# Reshaping a minibinder against a deazaflavin-dependent nitroreductase

The target, a deazaflavin-dependent nitroreductase from Actinomycetota: MMGPMTLSDTVAEIGAWGLENGHRALLALTGGRFPKRLLGMQTLELHTIGRTSGQRRNTMLTAPLYSKDRVVVVASKGGHSDHPDWYKNLTANPDVEITVDDVTTPWTARPATPEEKAALWPQIVKTYSGYDGYQKRTDRDIPVVICTPR

The starting minibinder, 67 residues long: QEEEEEEEEKYFPALALFRRAVRNDSPSAFKAMSLEQKLEALYILSELKDEKGIAQLLDMHRRAARQ

One side of the target site was largely hydrophobic, built from W17, L19, A25, L26, L29, L38 and L39. The other was more polar, with a loop from S76 to H80 alongside Y128, Y134 and R137. The binder faced them mainly with its fourth and fifth helices.

All structures and outcomes here were computed, not measured. A script made each variant from the best design so far, called the parent.

## 1. L39->F, L57->F

With L39->F and L57->F, predicted association with the target deteriorated. Both binder leucines had rested against target L29, and the variant had no reliable pose. The rings may have been too bulky for that surface.

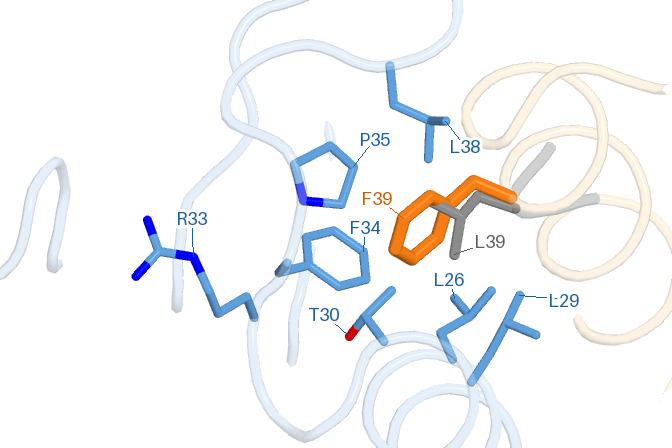
Binder L39->F near target L26, L29 and T30, with the old side chain gray, the new one orange and target residues blue. Throughout, dashed lines are the polar contacts of just the one model drawn; the text counts only contacts that most of the models share.

## 2. Y43->F, L48->N, K49->G, I54->V

When Y43->F, L48->N, K49->G and I54->V were applied, predicted binding stayed about flat. Binder F43 lost the tyrosine's hydrogen bond to target T62 but reached Y128, and binder N48 traded packing for a hydrogen bond to target R137. The shorter binder V54 let go of target L19 and G22. Gains and losses may have cancelled, and the parent was kept.

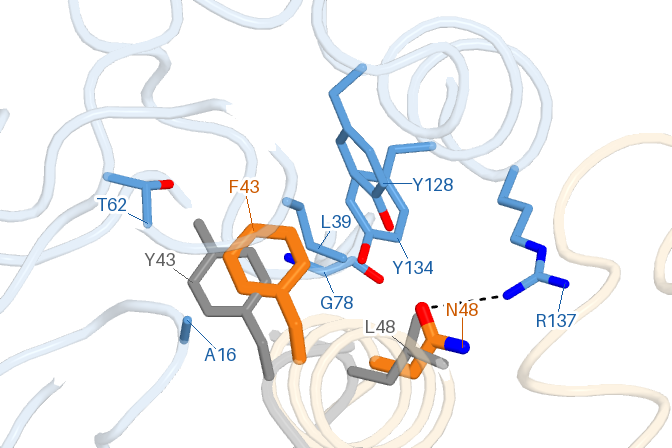
Binder Y43->F and L48->N near target T62, Y128 and R137.

## 3. Y11->R, K38->F, L39->V, I54->Y

Under Y11->R, K38->F, L39->V and I54->Y, modelled binding suffered badly. All four original residues had touched the target, including binder K38 and L39 at target L29. No dependable pose emerged to show which loss mattered.

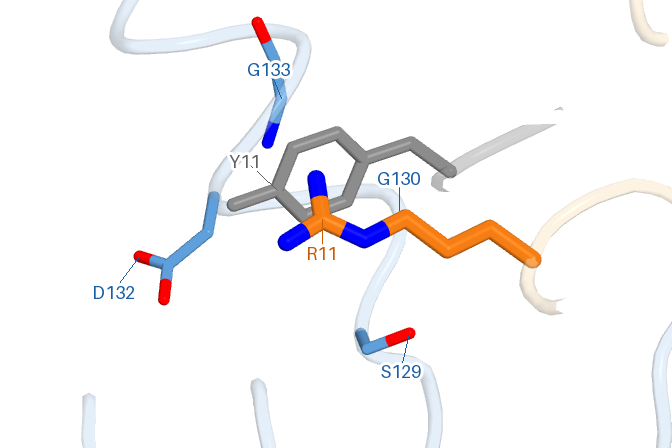
Binder Y11->R near target S129, D132 and G133.

## 4. F30->Y, L48->M, A55->L, L58->F

The replacements F30->Y, L48->M, A55->L and L58->F hardly altered predicted affinity. The binder shifted, bringing its L55 onto target V11 and its F58 onto target I14, while its L35 and K38 left target L29. This looked like an even exchange of nonpolar contacts, and the starting design remained the parent.

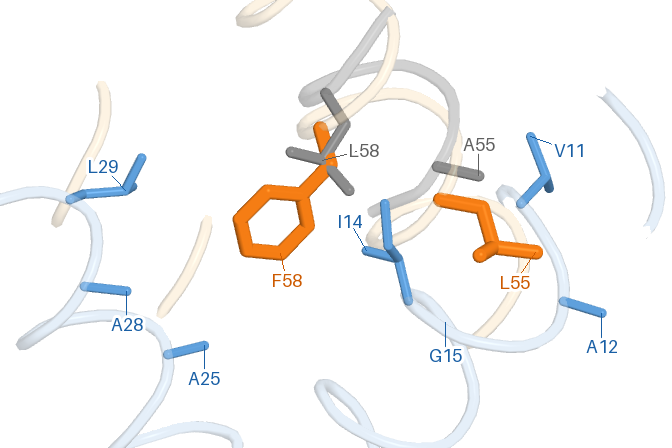
Binder L58->F and A55->L near target V11, I14 and A25.

## 5. F12->V, D50->F

According to the model, F12->V and D50->F likely diminished binding. Binder F12 had lain against target Y128, G130, G133 and Y134, while binder D50 had no lasting contact. Glycines expose backbone that a ring may cover better than valine, but the variant's placement was too uncertain to tell.

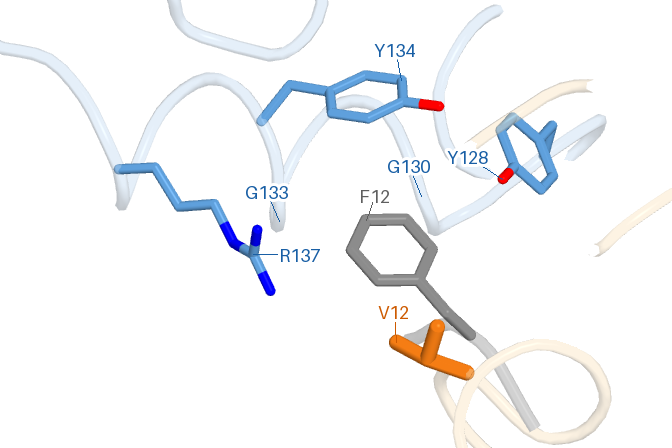
Binder F12->V, overlaid on the parent's pose, near target G130, G133 and Y134.

## 6. Y43->F, S46->N, K49->L, L58->M

For Y43->F, S46->N, K49->L and L58->M, the predicted direction of binding was upward. Binder F43 sat among target L38, L39, T62 and Y128, and binder N46 stayed against target W17. Where lysine had only grazed target L19, binder L49 packed against it and K77. Binder M58 settled on target A25 and A28, and binder R62 no longer lay near the like-charged target R24.

Better hydrophobic packing and less repulsion may both have helped. This variant became the parent.

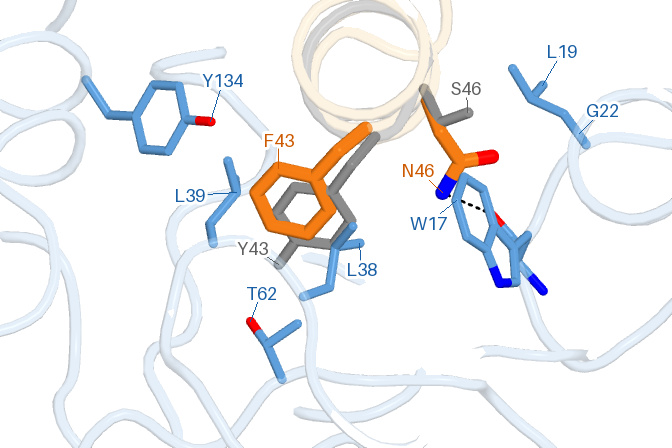
Binder Y43->F and S46->N near target W17, L38, L39 and T62.

## 7. L35->A, E51->M

With L35->A and E51->M, predicted association deteriorated sharply. Binder L35 had contacted target L29, and binder E51 target L19. Alanine may have been too short to reach, although no trustworthy pose was available to check.

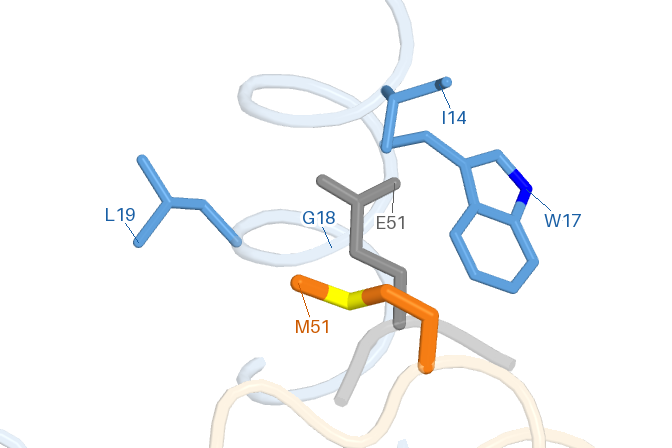
Binder E51->M near target W17, G18 and L19.

## 8. L39->F, L45->I

When L39->F and L45->I were applied, predicted binding fell steeply. Binder L39 had nestled among target L29, T30 and L38, whereas binder L45 made no steady contact. A phenylalanine at 39 again came with an unresolved pose, suggesting a poor fit, though isoleucine could also have disturbed the helix.

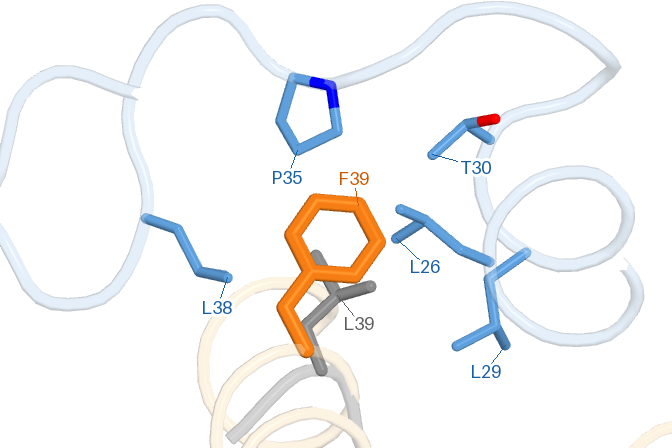
Binder L39->F near target L29, T30 and L38.

## 9. L48->M, E51->D

Under L48->M and E51->D, modelled binding improved. Binder M48 kept the contact with target G78 and the backbone hydrogen bond to target H80, and it also reached R137. The shorter binder D51 only brushed target L19 and N21, and binder E47 lost a hydrogen bond to target G78. Methionine's flexible reach may have outweighed these losses. Both replacements were carried forward.

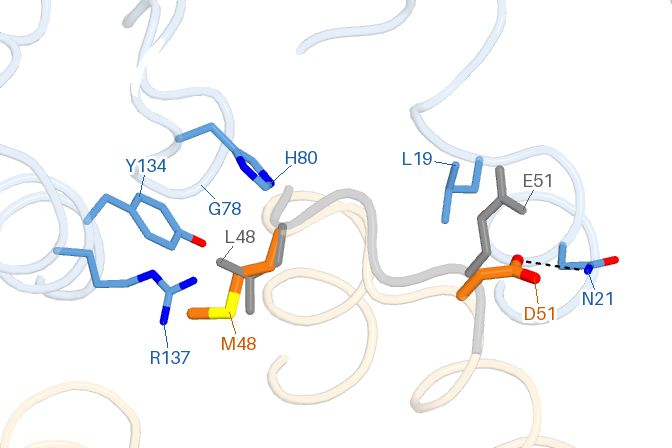
Binder L48->M and E51->D near target L19, N21, G78 and R137.

## 10. E40->V, N46->L, E47->F, H61->L

The replacements E40->V, N46->L, E47->F and H61->L greatly decreased predicted affinity. Four polar interface residues became hydrophobic, and the binder could not be placed reliably. One plausible cost was the hydrogen bond from binder E47 to target S76, which a phenylalanine side chain cannot make.

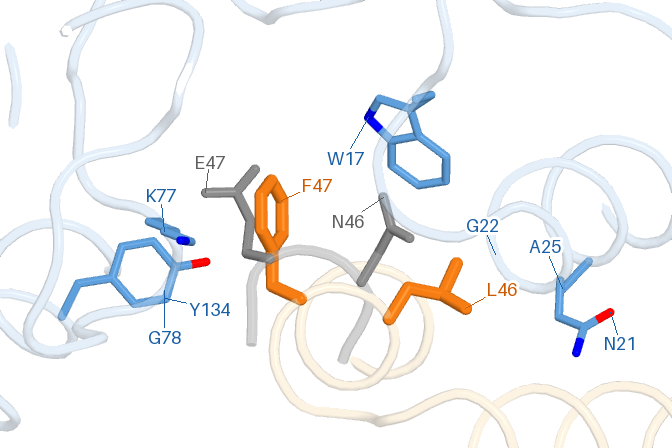
Binder E47->F and N46->L, overlaid on the parent's pose, near target W17, G78 and Y134.

## 11. E36->M, F43->Y, N46->M, M48->W

According to the model, E36->M, F43->Y, N46->M and M48->W likely diminished binding by a wide margin. Binder Y43 kept target L38 and L39 but lost M41, T62 and Y128. Binder M46 moved from target W17 to G22, and binder W48 lost target R137. The larger side chains apparently fitted less snugly.

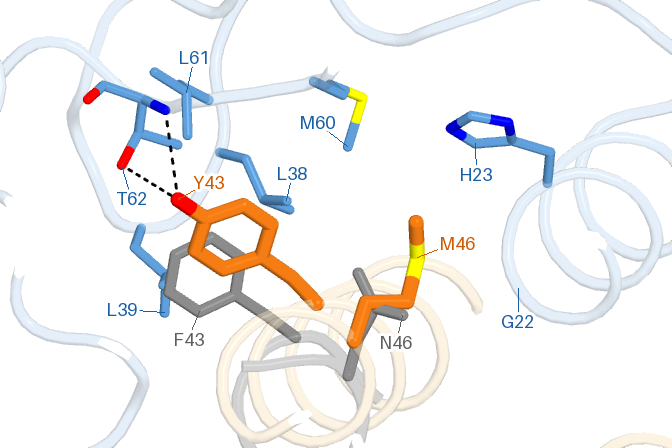
Binder F43->Y and N46->M near target G22, L38, L39 and T62.

## 12. F12->I, E47->Y, M48->Y, M58->L

For F12->I, E47->Y, M48->Y and M58->L, the predicted direction was steeply downward. Binder E47 and M48 had fitted closely against the target loop around G78. Two tyrosines may have crowded it, but the pose was too doubtful to assign blame.

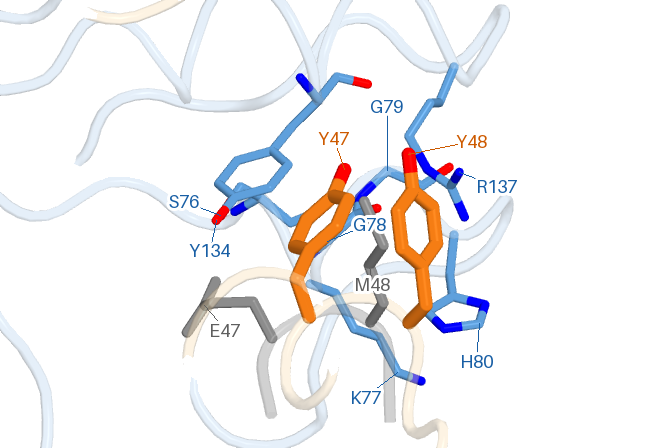
Binder E47->Y and M48->Y, overlaid on the parent's pose, near target S76, G78 and H80.

## 13. N46->S, M48->P

With N46->S and M48->P, predicted association deteriorated severely, leaving no clear pose. Serine had contacted target W17 in the starting design, so proline seemed the likelier culprit. It strains helices, and here it replaced a residue whose backbone hydrogen-bonded to target H80.

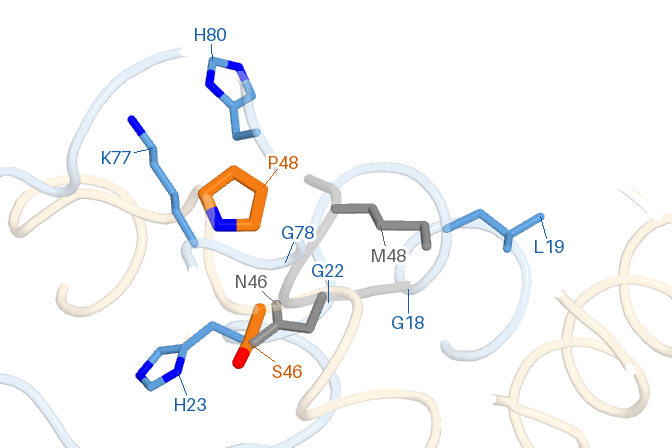
Binder N46->S and M48->P near target L19, G78 and H80.

## 14. F43->Y, N46->S, M48->P, M58->L

When F43->Y, N46->S, M48->P and M58->L were applied, predicted binding dropped far below the parent's. Three replacements restored starting residues, while proline again removed the methionine lying against target G78 and R137. Backbone strain remained plausible, though no convincing pose showed it.

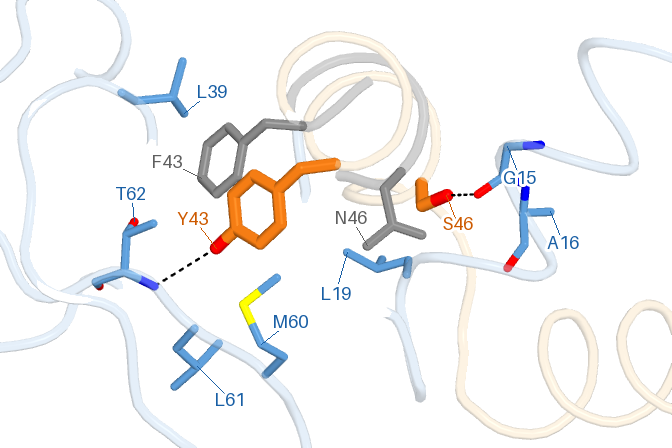
Binder F43->Y and N46->S near target L19, L39 and T62.

## 15. L39->M, M48->L

Under L39->M and M48->L, modelled binding suffered heavily, and the pose became uncertain. Leucine at 48 had served in earlier parents, so suspicion fell more on position 39. Unbranched methionine may not have matched leucine's fit against target L29, T30 and L38.

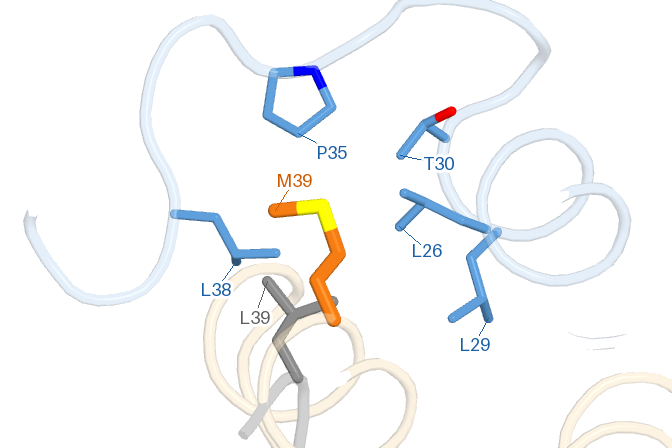
Binder L39->M near target L29, T30 and L38.

## 16. F43->L, E47->G, M48->F, D51->E

The replacements F43->L, E47->G, M48->F and D51->E strongly decreased predicted affinity. Binder L43 retained only target L38 from the ring's broad footprint, and binder G47 lost the hydrogen bonds to target S76 and G78. Binder F48 packed against target G78, Y134 and R137, but apparently could not compensate.

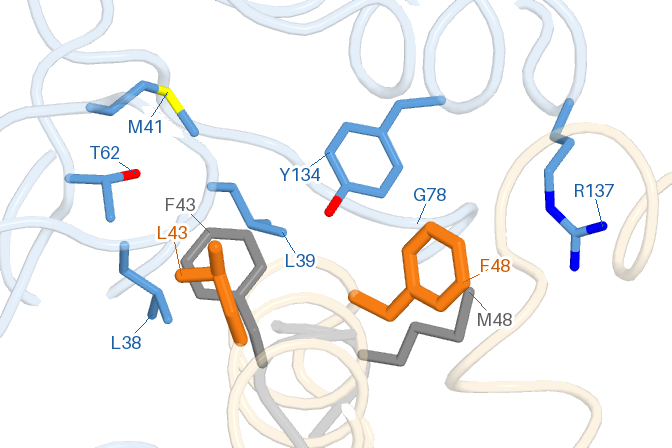
Binder F43->L and M48->F near target L38, G78, Y134 and R137.

## 17. I44->N, A55->E

According to the model, I44->N and A55->E likely enhanced binding. Binder I44 had scarcely met target Y128 and Y134, whereas asparagine hydrogen-bonded to both. Binder E40 also gained a hydrogen bond to target Y128, and binder F12 reached target R137.

Since binder E55 only skimmed target N21, pairing an amide with the tyrosines was the likelier source of the gain. Both replacements joined the parent.

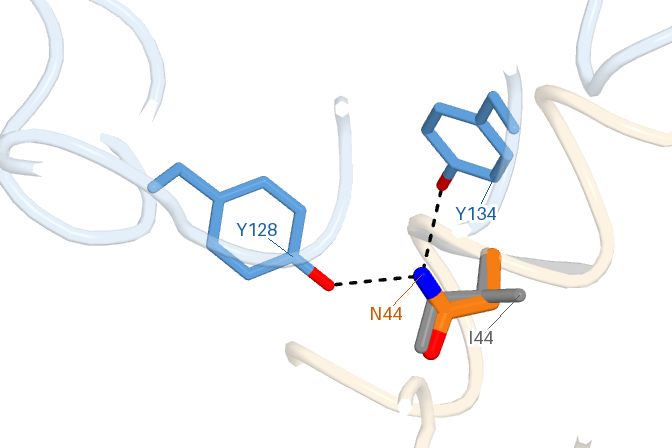
Binder I44->N near target Y128 and Y134.

## 18. Y11->W, L35->E, L42->I, E47->D

For Y11->W, L35->E, L42->I and E47->D, the predicted direction was sharply downward. Binder D47 kept the hydrogen bonds to the target loop, but the pose shifted. Binder E35 largely withdrew from target L29, binder I42 lost target W17, and binder E40 lost target Y128. A charge beside the hydrophobic patch and a shorter reach at 47 may both have displaced the helix.

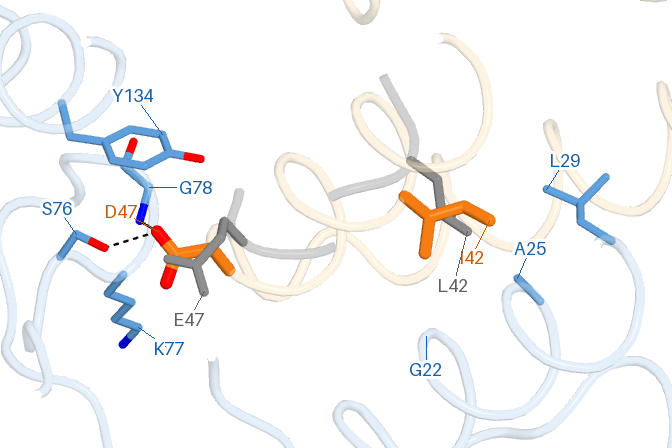
Binder E47->D and L42->I near target A25, L29, S76 and G78.

## What the predictions favor

The best design was variant 17: QEEEEEEEEKYFPALALFRRAVRNDSPSAFKAMSLEQKLEALFNLNEMLDDKGIEQLMDMHRRAARQ

It carried Y43->F, I44->N, S46->N, L48->M, K49->L, E51->D, A55->E and L58->M. Its interface was modelled with confidence, and its predicted binding was far better than the starting design's.

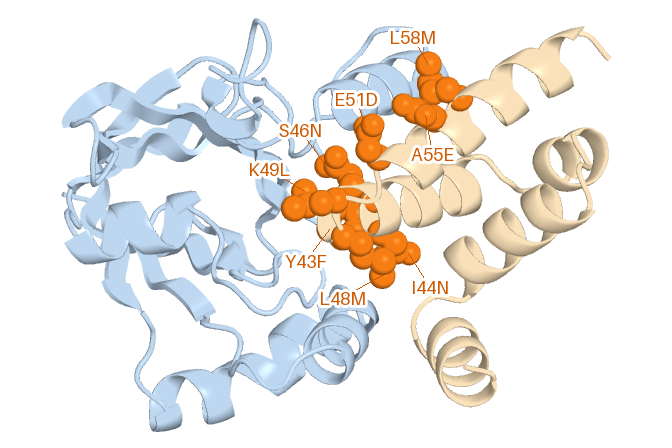
The final complex, with the target pale blue, the binder pale orange and side chains changed from the start as orange spheres.

Replacements always came in groups, so preferences at single positions are inferences. On the hydrophobic side, the predictions favor binder leucines at 35, 39, 42 and 57 around target L29, with binder L49 and I54 over target L19 and binder M58 over target A25 and A28. They favor phenylalanine at 43 for the patch around target L38, M41 and Y128, and at 12 for target G130 and G133.

Polar target groups call for hydrogen-bond partners. In the best design, binder N44 paired with target Y128 and Y134, binder E40 with target Y128, binder N46 with the backbone of target W17 and L19, and binder E47 with target S76 and G78. Beside these, a flexible methionine at 48 spanned target G78 and R137.

The predictions argue against replacing binder L39, shrinking or charging position 35, putting proline or an aromatic ring at 48, and making 46 or 47 hydrophobic.